# Substitutions in an antibody Fv against mollusc LAMTOR5

The starting design was an antibody Fv modelled against a molluscan late endosomal/lysosomal adaptor and MAPK and MTOR activator 5 (LAMTOR5). All structures and binding effects here are model predictions, and experiments might show something different.

Target sequence: MERQLEKHLEETCRVPGISGALCADNNGLCLAARGCKPELAGHVASIAQQASQLHPNASTTPVICIESEGGSVLIKSENDVTMAMFKTPL

Starting design: VH: EVQLVQSGAEVKKPGSSVKVSCKASGGNFRDYIISWVRQAPGQGLEWMGAILASDGTTNYAQKFQGRVTITADESTSTAYMELSSLRSEDTAVYYCARLLQAGFTLDYWGQGTLVTVSS VL: NFMLTQPHSVSESPGKTVTISCTRSSGDISYYGVQWYQQRPGSAPTTVIYEDYRRPSGVPDRFSGSIDSSSNSASLTISGLKTEDEADYYCQSYEGSRVNLVFGGGTKLTVL

Here is the predicted structure of the unmutated complex.
Amino acid sequence: MERQLEKHLEETCRVPGISGALCADNNGLCLAARGCKPELAGHVASIAQQASQLHPNASTTPVICIESEGGSVLIKSENDVTMAMFKTPL
Amino acid sequence: EVQLVQSGAEVKKPGSSVKVSCKASGGNFRDYIISWVRQAPGQGLEWMGAILASDGTTNYAQKFQGRVTITADESTSTAYMELSSLRSEDTAVYYCARLLQAGFTLDYWGQGTLVTVSS
Amino acid sequence: NFMLTQPHSVSESPGKTVTISCTRSSGDISYYGVQWYQQRPGSAPTTVIYEDYRRPSGVPDRFSGSIDSSSNSASLTISGLKTEDEADYYCQSYEGSRVNLVFGGGTKLTVL
Repeated sequence: MERQLEKHLEETCRVPGISGALCADNNGLCLAARGCKPELAGHVASIAQQASQLHPNASTTPVICIESEGGSVLIKSENDVTMAMFKTPL
Repeated sequence: EVQLVQSGAEVKKPGSSVKVSCKASGGNFRDYIISWVRQAPGQGLEWMGAILASDGTTNYAQKFQGRVTITADESTSTAYMELSSLRSEDTAVYYCARLLQAGFTLDYWGQGTLVTVSS
Repeated sequence: NFMLTQPHSVSESPGKTVTISCTRSSGDISYYGVQWYQQRPGSAPTTVIYEDYRRPSGVPDRFSGSIDSSSNSASLTISGLKTEDEADYYCQSYEGSRVNLVFGGGTKLTVL
């Protein structure tokens, strides 16, 4: 039986521009990953947790964008799950 | 269902050029990355380069830089690979394939186009 | 630049299990990942494994992939071999911030 979350990430990663995606829980456990190392889940969750402390009274968590020459990462936490999307240029 | 259909076999003389076509159907061609891979007789697979159909961005393998030109025509949903200054060692089957950026997988392949370079 | 090294040929009897290796010369194979392609004689390649372990729809579960980080290698395992599995098998990976795809030299599987 296929896990619904992994199927969603597979479909997301078929979109042009997306080279990978992962989901992490609040403890940094990788719930699903496609096109990227599951080991990044701990880093992704930690980044999201630290970024939320920059505005601790905000009602919503921030969207984090990390830009570099080799690509970009978008990170957002919602409902005790942290999502990351990776973009790598052709 | 994505399908890639290539142009027919060609016989070329050394020093000339060849242009192979790859027509895509199924799905939205402008979202495709089309890659080209060749295989000399009895040999393995060799990646040549790729193009993003939506904006024409190309990436060429270093071995073919300067001899290969990859283009795409959204209006006909067709990608092209042109190889210039042909030599006998360029005799091969040339494949187009769709490249997924996730994991960098070639998930759909054309049927192949035999290009024979002989004097 | 890096290479993917595969055995030139392997053979095994119907119903048995075979493993085809793919060793990456530099760069962490678990980071870059590996795809496996099957090419029957006279046919275009088809994908049997992507992202190390995953099977496309329609590929039987007797095809499996694995990574061994300690040897920087990947393996394609085919259990319950059938005569229709007789083909050439290629592994593939990539390198660089600008993508460069590299194939292994290919492995001829004979089922006899």

Numbering runs sequentially along each chain, and antibody residues are marked heavy or light.

The heavy chain sat mainly on target loops. In CDR-H3, heavy Q101 hydrogen-bonded to the backbone of target G17 and T88, heavy A102 lay against C13, and heavy F104 against T88. Heavy D31 met target P16, while heavy I33 and N59 met L90.

The light chain supplied salt bridges: light D28 to target K37, light E51 to R34, and light R54 to E6. Light Y31 also rested on K37.

1. Heavy F104->S gave a predicted loss. The CDR-H3 phenyl ring had covered target T88, and with serine the antibody could not be placed reliably. A small polar residue probably offered too little nonpolar surface.

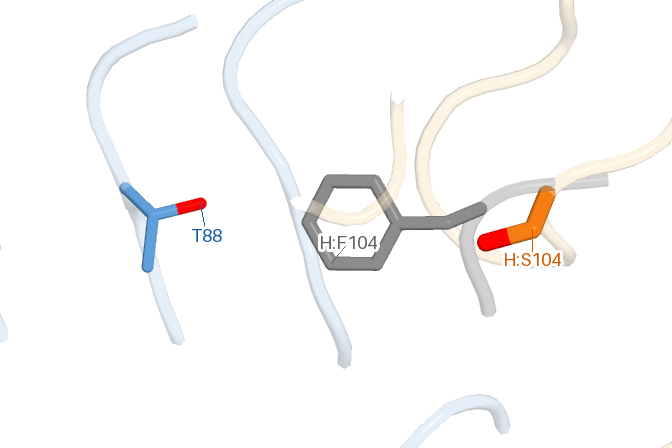
Heavy F104->S beside target T88, with the old side chain gray, the new one orange and target residues blue. These views use one predicted model apiece and draw its polar contacts as dashes; a bond that most other predictions lack is treated as absent in the text.

2. Light Y50->N left the prediction essentially unchanged. Both side chains only grazed target R34 from this framework position, and the start remained the working design.

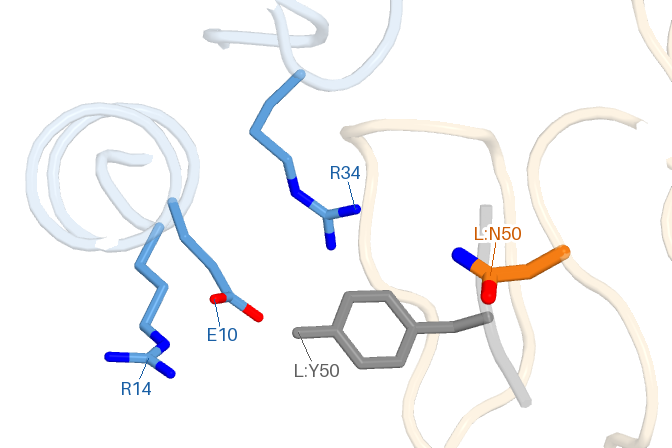
Light Y50->N with target E10, R14 and R34.

3. Heavy R98->M + heavy F104->L was disfavored by the calculation. Heavy R98 had made no lasting target contact, whereas heavy F104 had touched T88. The mutant had no dependable pose, and neither substitution could be blamed alone.

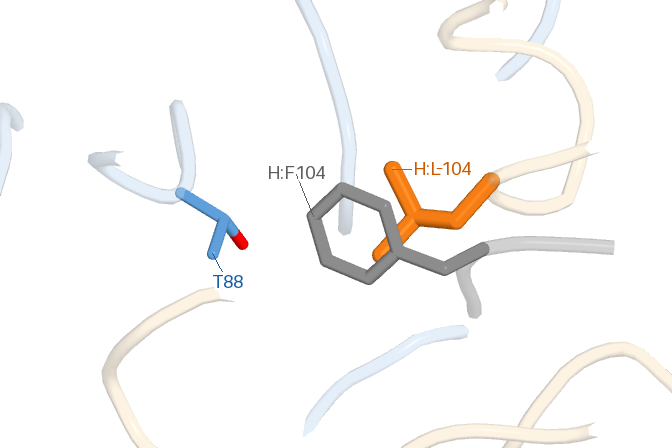
Heavy F104->L near target T88.

4. Heavy L100->F brought a large predicted gain and became the working design. Leucine had found no steady partner, but the ring lay against E10, C13 and R14 on a target helix. Neighboring heavy Q101 traded its bond to target T88 for bonds to the backbone of C13 and V15. The broader side chain probably filled a gap and helped seat CDR-H3.

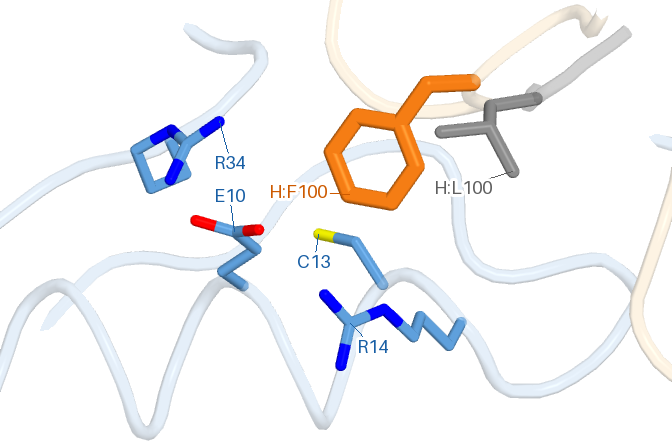
Heavy L100->F with target E10, C13, R14 and R34.

5. Heavy F104->L, now alone, was favored and carried forward. Phenylalanine had by then touched target S19 and T88; leucine kept only S19, while heavy G103 gained a backbone hydrogen bond to that serine. Less bulk may have let the loop settle closer. This cast suspicion on heavy R98->M in mutant 3, although the background differed.

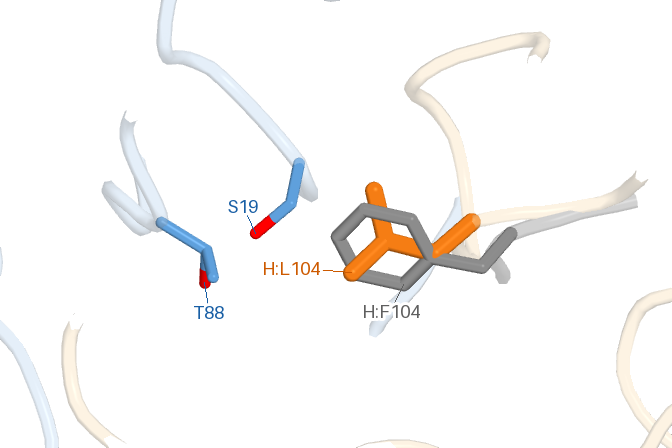
Heavy F104->L beside target S19 and T88.

6. Light R54->Y caused a large predicted loss. Despite lying near positively charged target R34, this CDR-L2 arginine had paired with E6 and hydrogen-bonded to the A33 backbone. Neutral tyrosine kept neither interaction, which likely explained the drop.

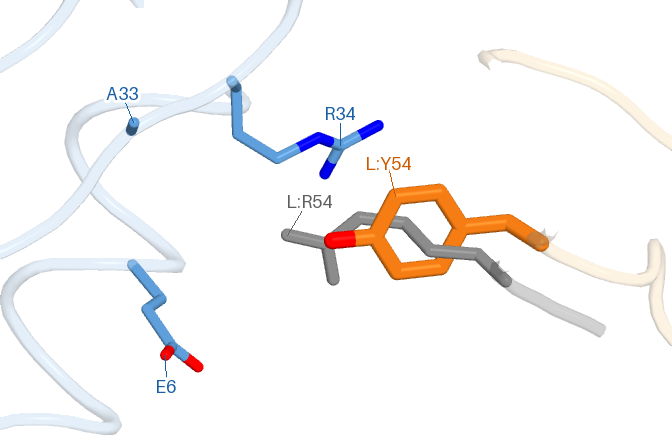
Light R54->Y with target E6, A33 and R34.

7. Light Y31->D was strongly disfavored. The tyrosine had rested on target L40, and aspartate instead formed a salt bridge with K37. However, light D28 lost its own bridge to that lysine, and heavy G103 and L104 let go of target S19. The mutant seemingly sacrificed packing just to exchange one charge pair for another.

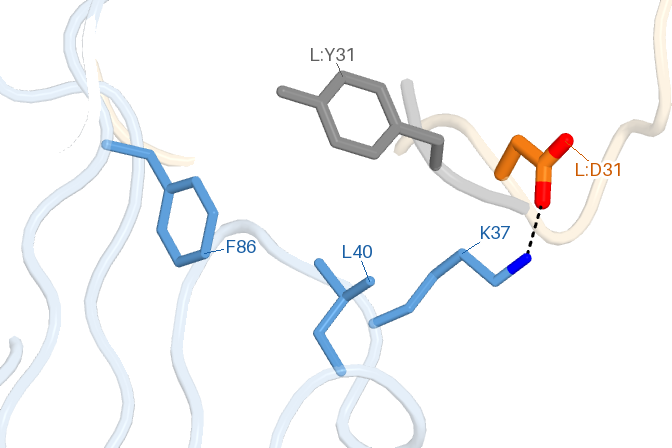
Light Y31->D among target K37, L40 and F86.

8. Light R54->L produced a large predicted loss, with no reliable placement of the antibody. A leucine side chain can supply neither the charge that paired with target E6 nor the hydrogen bond to A33, a plausible cause.

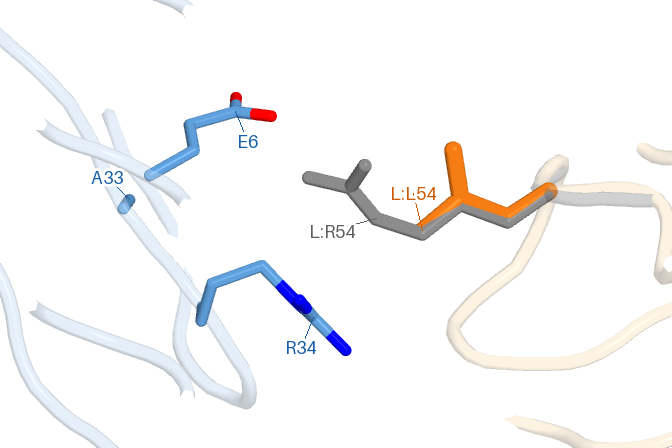
Light R54->L laid onto the earlier design's pose, with target E6, A33 and R34.

9. Heavy L52->F was strongly disfavored by the calculation. The CDR-H2 leucine had nestled against target P16. A rigid ring may have crowded that loop, though the mutant's pose was too uncertain to tell.

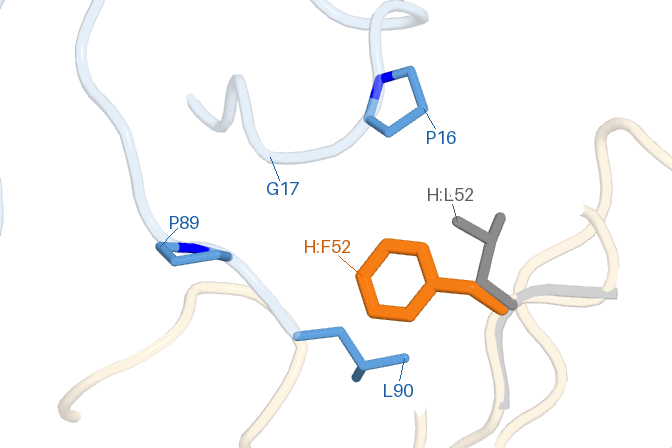
Heavy L52->F laid onto the earlier design's pose, near target P16, G17, P89 and L90.

10. Heavy L104->Q + light S97->Q gave a predicted loss, and the pose shifted. Light Q97 reached target C36, F86 and T88, where serine had made only glancing contacts. Heavy Q104 lost target S19, and heavy F100 left E10 and R14. The new contacts apparently did not repay the disturbance to CDR-H3, but either substitution could have been responsible.

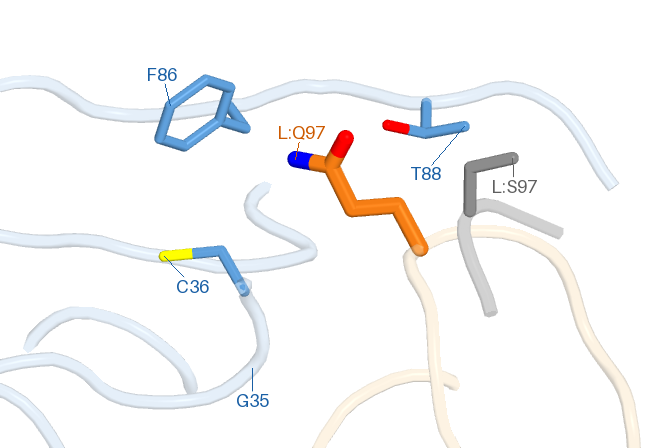
Light S97->Q with target G35, C36, F86 and T88, the old binder laid onto the new pose.

11. For heavy I51->D + heavy T57->H, the predicted loss was large. Both original residues had only brushed target L90, and no trustworthy pose emerged, so the contacts did not explain the result.

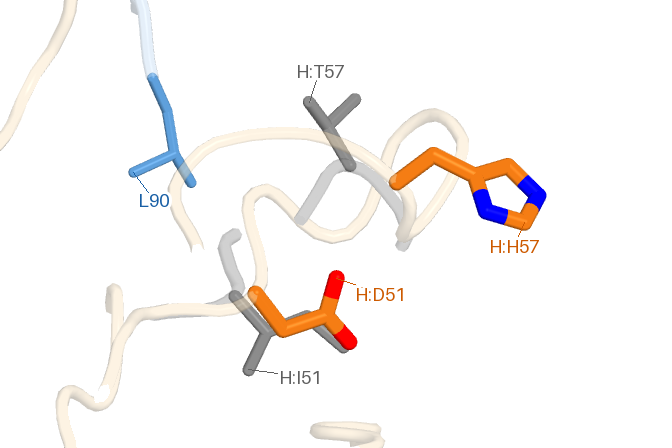
Heavy I51->D + heavy T57->H laid onto the earlier design's pose, near target L90.

12. Light G33->L + light S97->R yielded a predicted gain, and both joined the working design. Where glycine had no steady contact, light L33 covered target G35, C36 and K37. Light R97 lay against target E69, which serine had only skimmed, and their backbones hydrogen-bonded. Target K37 lost its bridge to light D28 but gained bonds to the backbone of light I29 and Y32. Fuller coverage of two target loops probably helped, though each substitution's share was unknown.

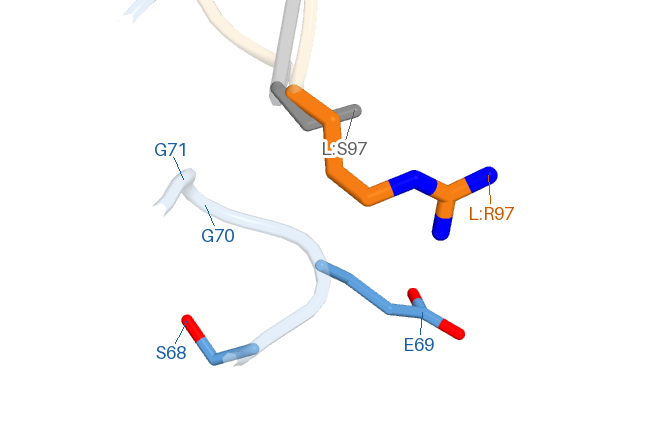
Light S97->R beside target S68, E69, G70 and G71.

13. Heavy L104->F made no appreciable difference to the prediction, so leucine stayed. The ring touched target T88 as well as S19, but the bond from heavy G103 to S19 disappeared. These effects may have cancelled, and leucine's earlier advantage seemed to depend on its surroundings.

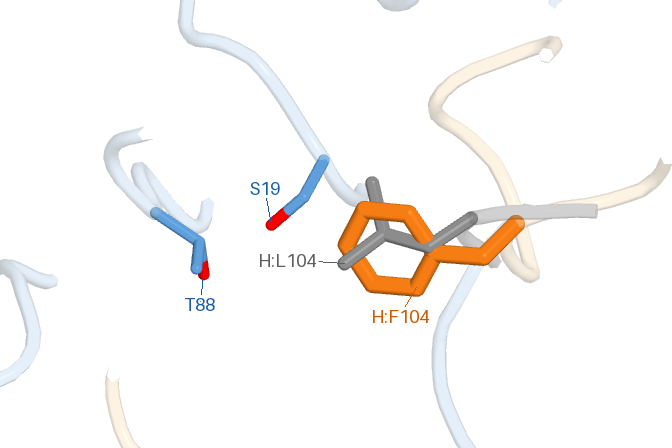
Heavy L104->F with target S19 and T88.

14. Heavy Q101->L was disfavored. Glutamine had hydrogen-bonded to the backbone of target C13, V15, G17 and I18, while leucine merely leaned on G17, I18 and S19. An amide both donates and accepts hydrogen bonds, which probably suited this exposed backbone better than a hydrocarbon did.

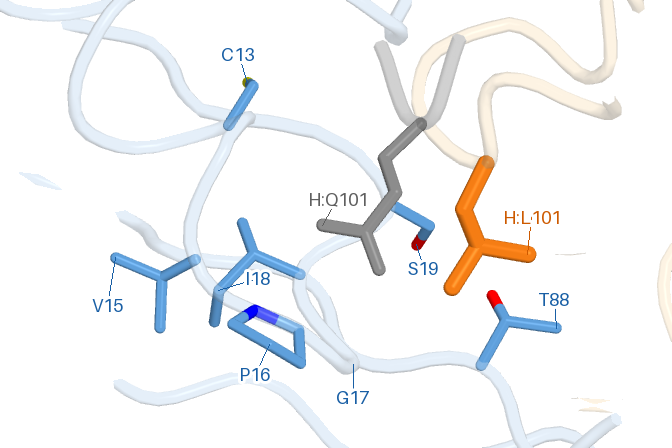
Heavy Q101->L with target C13, V15 through S19, and T88.

15. Heavy I51->V + heavy N59->Q led to a large predicted loss. Valine lost a faint contact with target L90, while glutamine touched L90 as asparagine had. Elsewhere, heavy A50 left L90 and heavy G103 and L104 left S19, apparently outweighing a new salt bridge from light R97 to target E69.

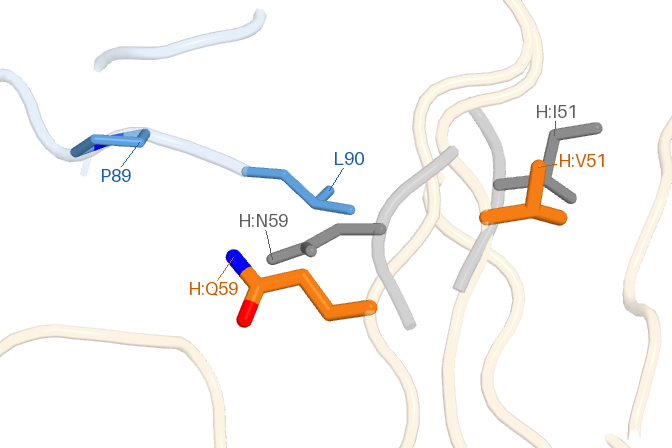
Heavy I51->V + heavy N59->Q near target P89 and L90.

16. Heavy L52->W came out as a predicted loss. Tryptophan kept target P16 and added L90, but heavy Q101 and A50 lost their respective contacts with those residues, and heavy G103 lost its bond to S19. As with phenylalanine, excess bulk was a plausible cause.

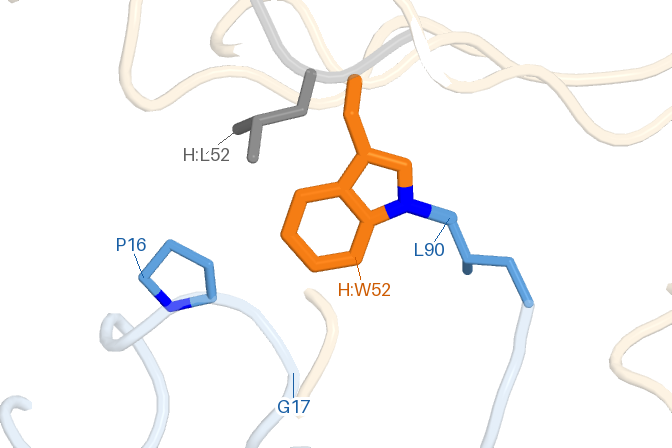
Heavy L52->W with target P16, G17 and L90.

17. Heavy I51->V alone was neutral in the calculation and was not kept. Either residue just skimmed target L90. The loss in mutant 15 therefore probably came from heavy N59->Q or from the combination.

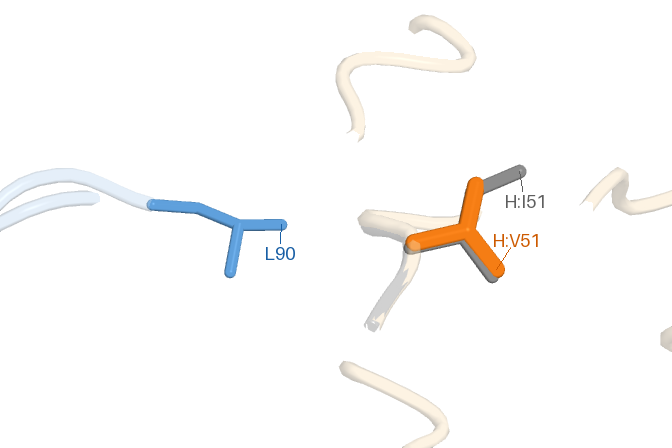
Heavy I51->V near target L90.

18. Light R54->Y, repeated on the newer working design, was again disfavored, though less severely. The links to target E6 and A33 vanished as before, suggesting that the added light-chain contacts could not replace them.

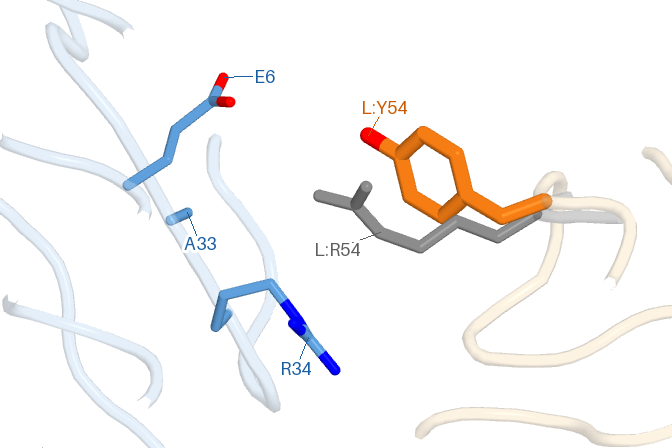
Light R54->Y beside target E6, A33 and R34.

The best design overall was mutant 12, carrying heavy L100->F + heavy F104->L + light G33->L + light S97->R. Its predicted gain over the start was large, and its interface was modelled with moderate confidence.

Final design: VH: EVQLVQSGAEVKKPGSSVKVSCKASGGNFRDYIISWVRQAPGQGLEWMGAILASDGTTNYAQKFQGRVTITADESTSTAYMELSSLRSEDTAVYYCARLFQAGLTLDYWGQGTLVTVSS VL: NFMLTQPHSVSESPGKTVTISCTRSSGDISYYLVQWYQQRPGSAPTTVIYEDYRRPSGVPDRFSGSIDSSSNSASLTISGLKTEDEADYYCQSYEGRRVNLVFGGGTKLTVL

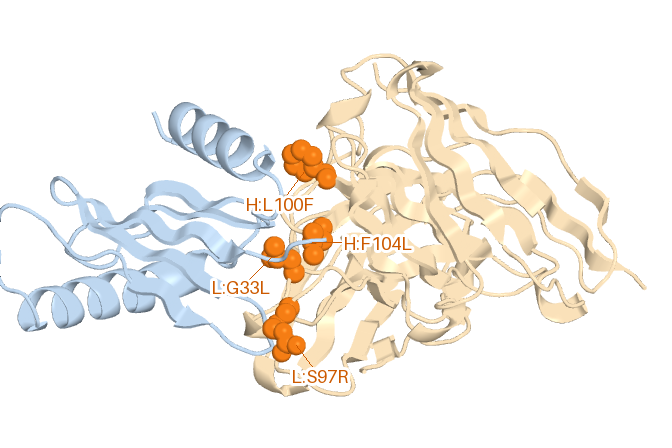
The final complex, with the target pale blue, the antibody pale orange and side chains that differ from the start as orange spheres.

Against this target, the predictions favor a CDR-H3 that combines packing with backbone recognition: an aromatic ring at heavy 100 against the helix bearing E10, glutamine at heavy 101 for the backbone from C13 to I18, and leucine or phenylalanine at heavy 104 beside S19. In CDR-H2, they favor leucine at heavy 52 on target P16 and, less certainly, asparagine at heavy 59 on L90.

On the light chain, they favor arginine at 54 for target E6 and A33, tyrosine at 31 on L40, and the jointly tested leucine at 33 and arginine at 97 for the loops around target K37 and E69. They disfavor aromatic bulk at heavy 52, polar residues at heavy 104, leucine at heavy 101, aspartate at light 31 and uncharged replacements at light 54. An added salt bridge brought no predicted gain when established contacts were lost along with it.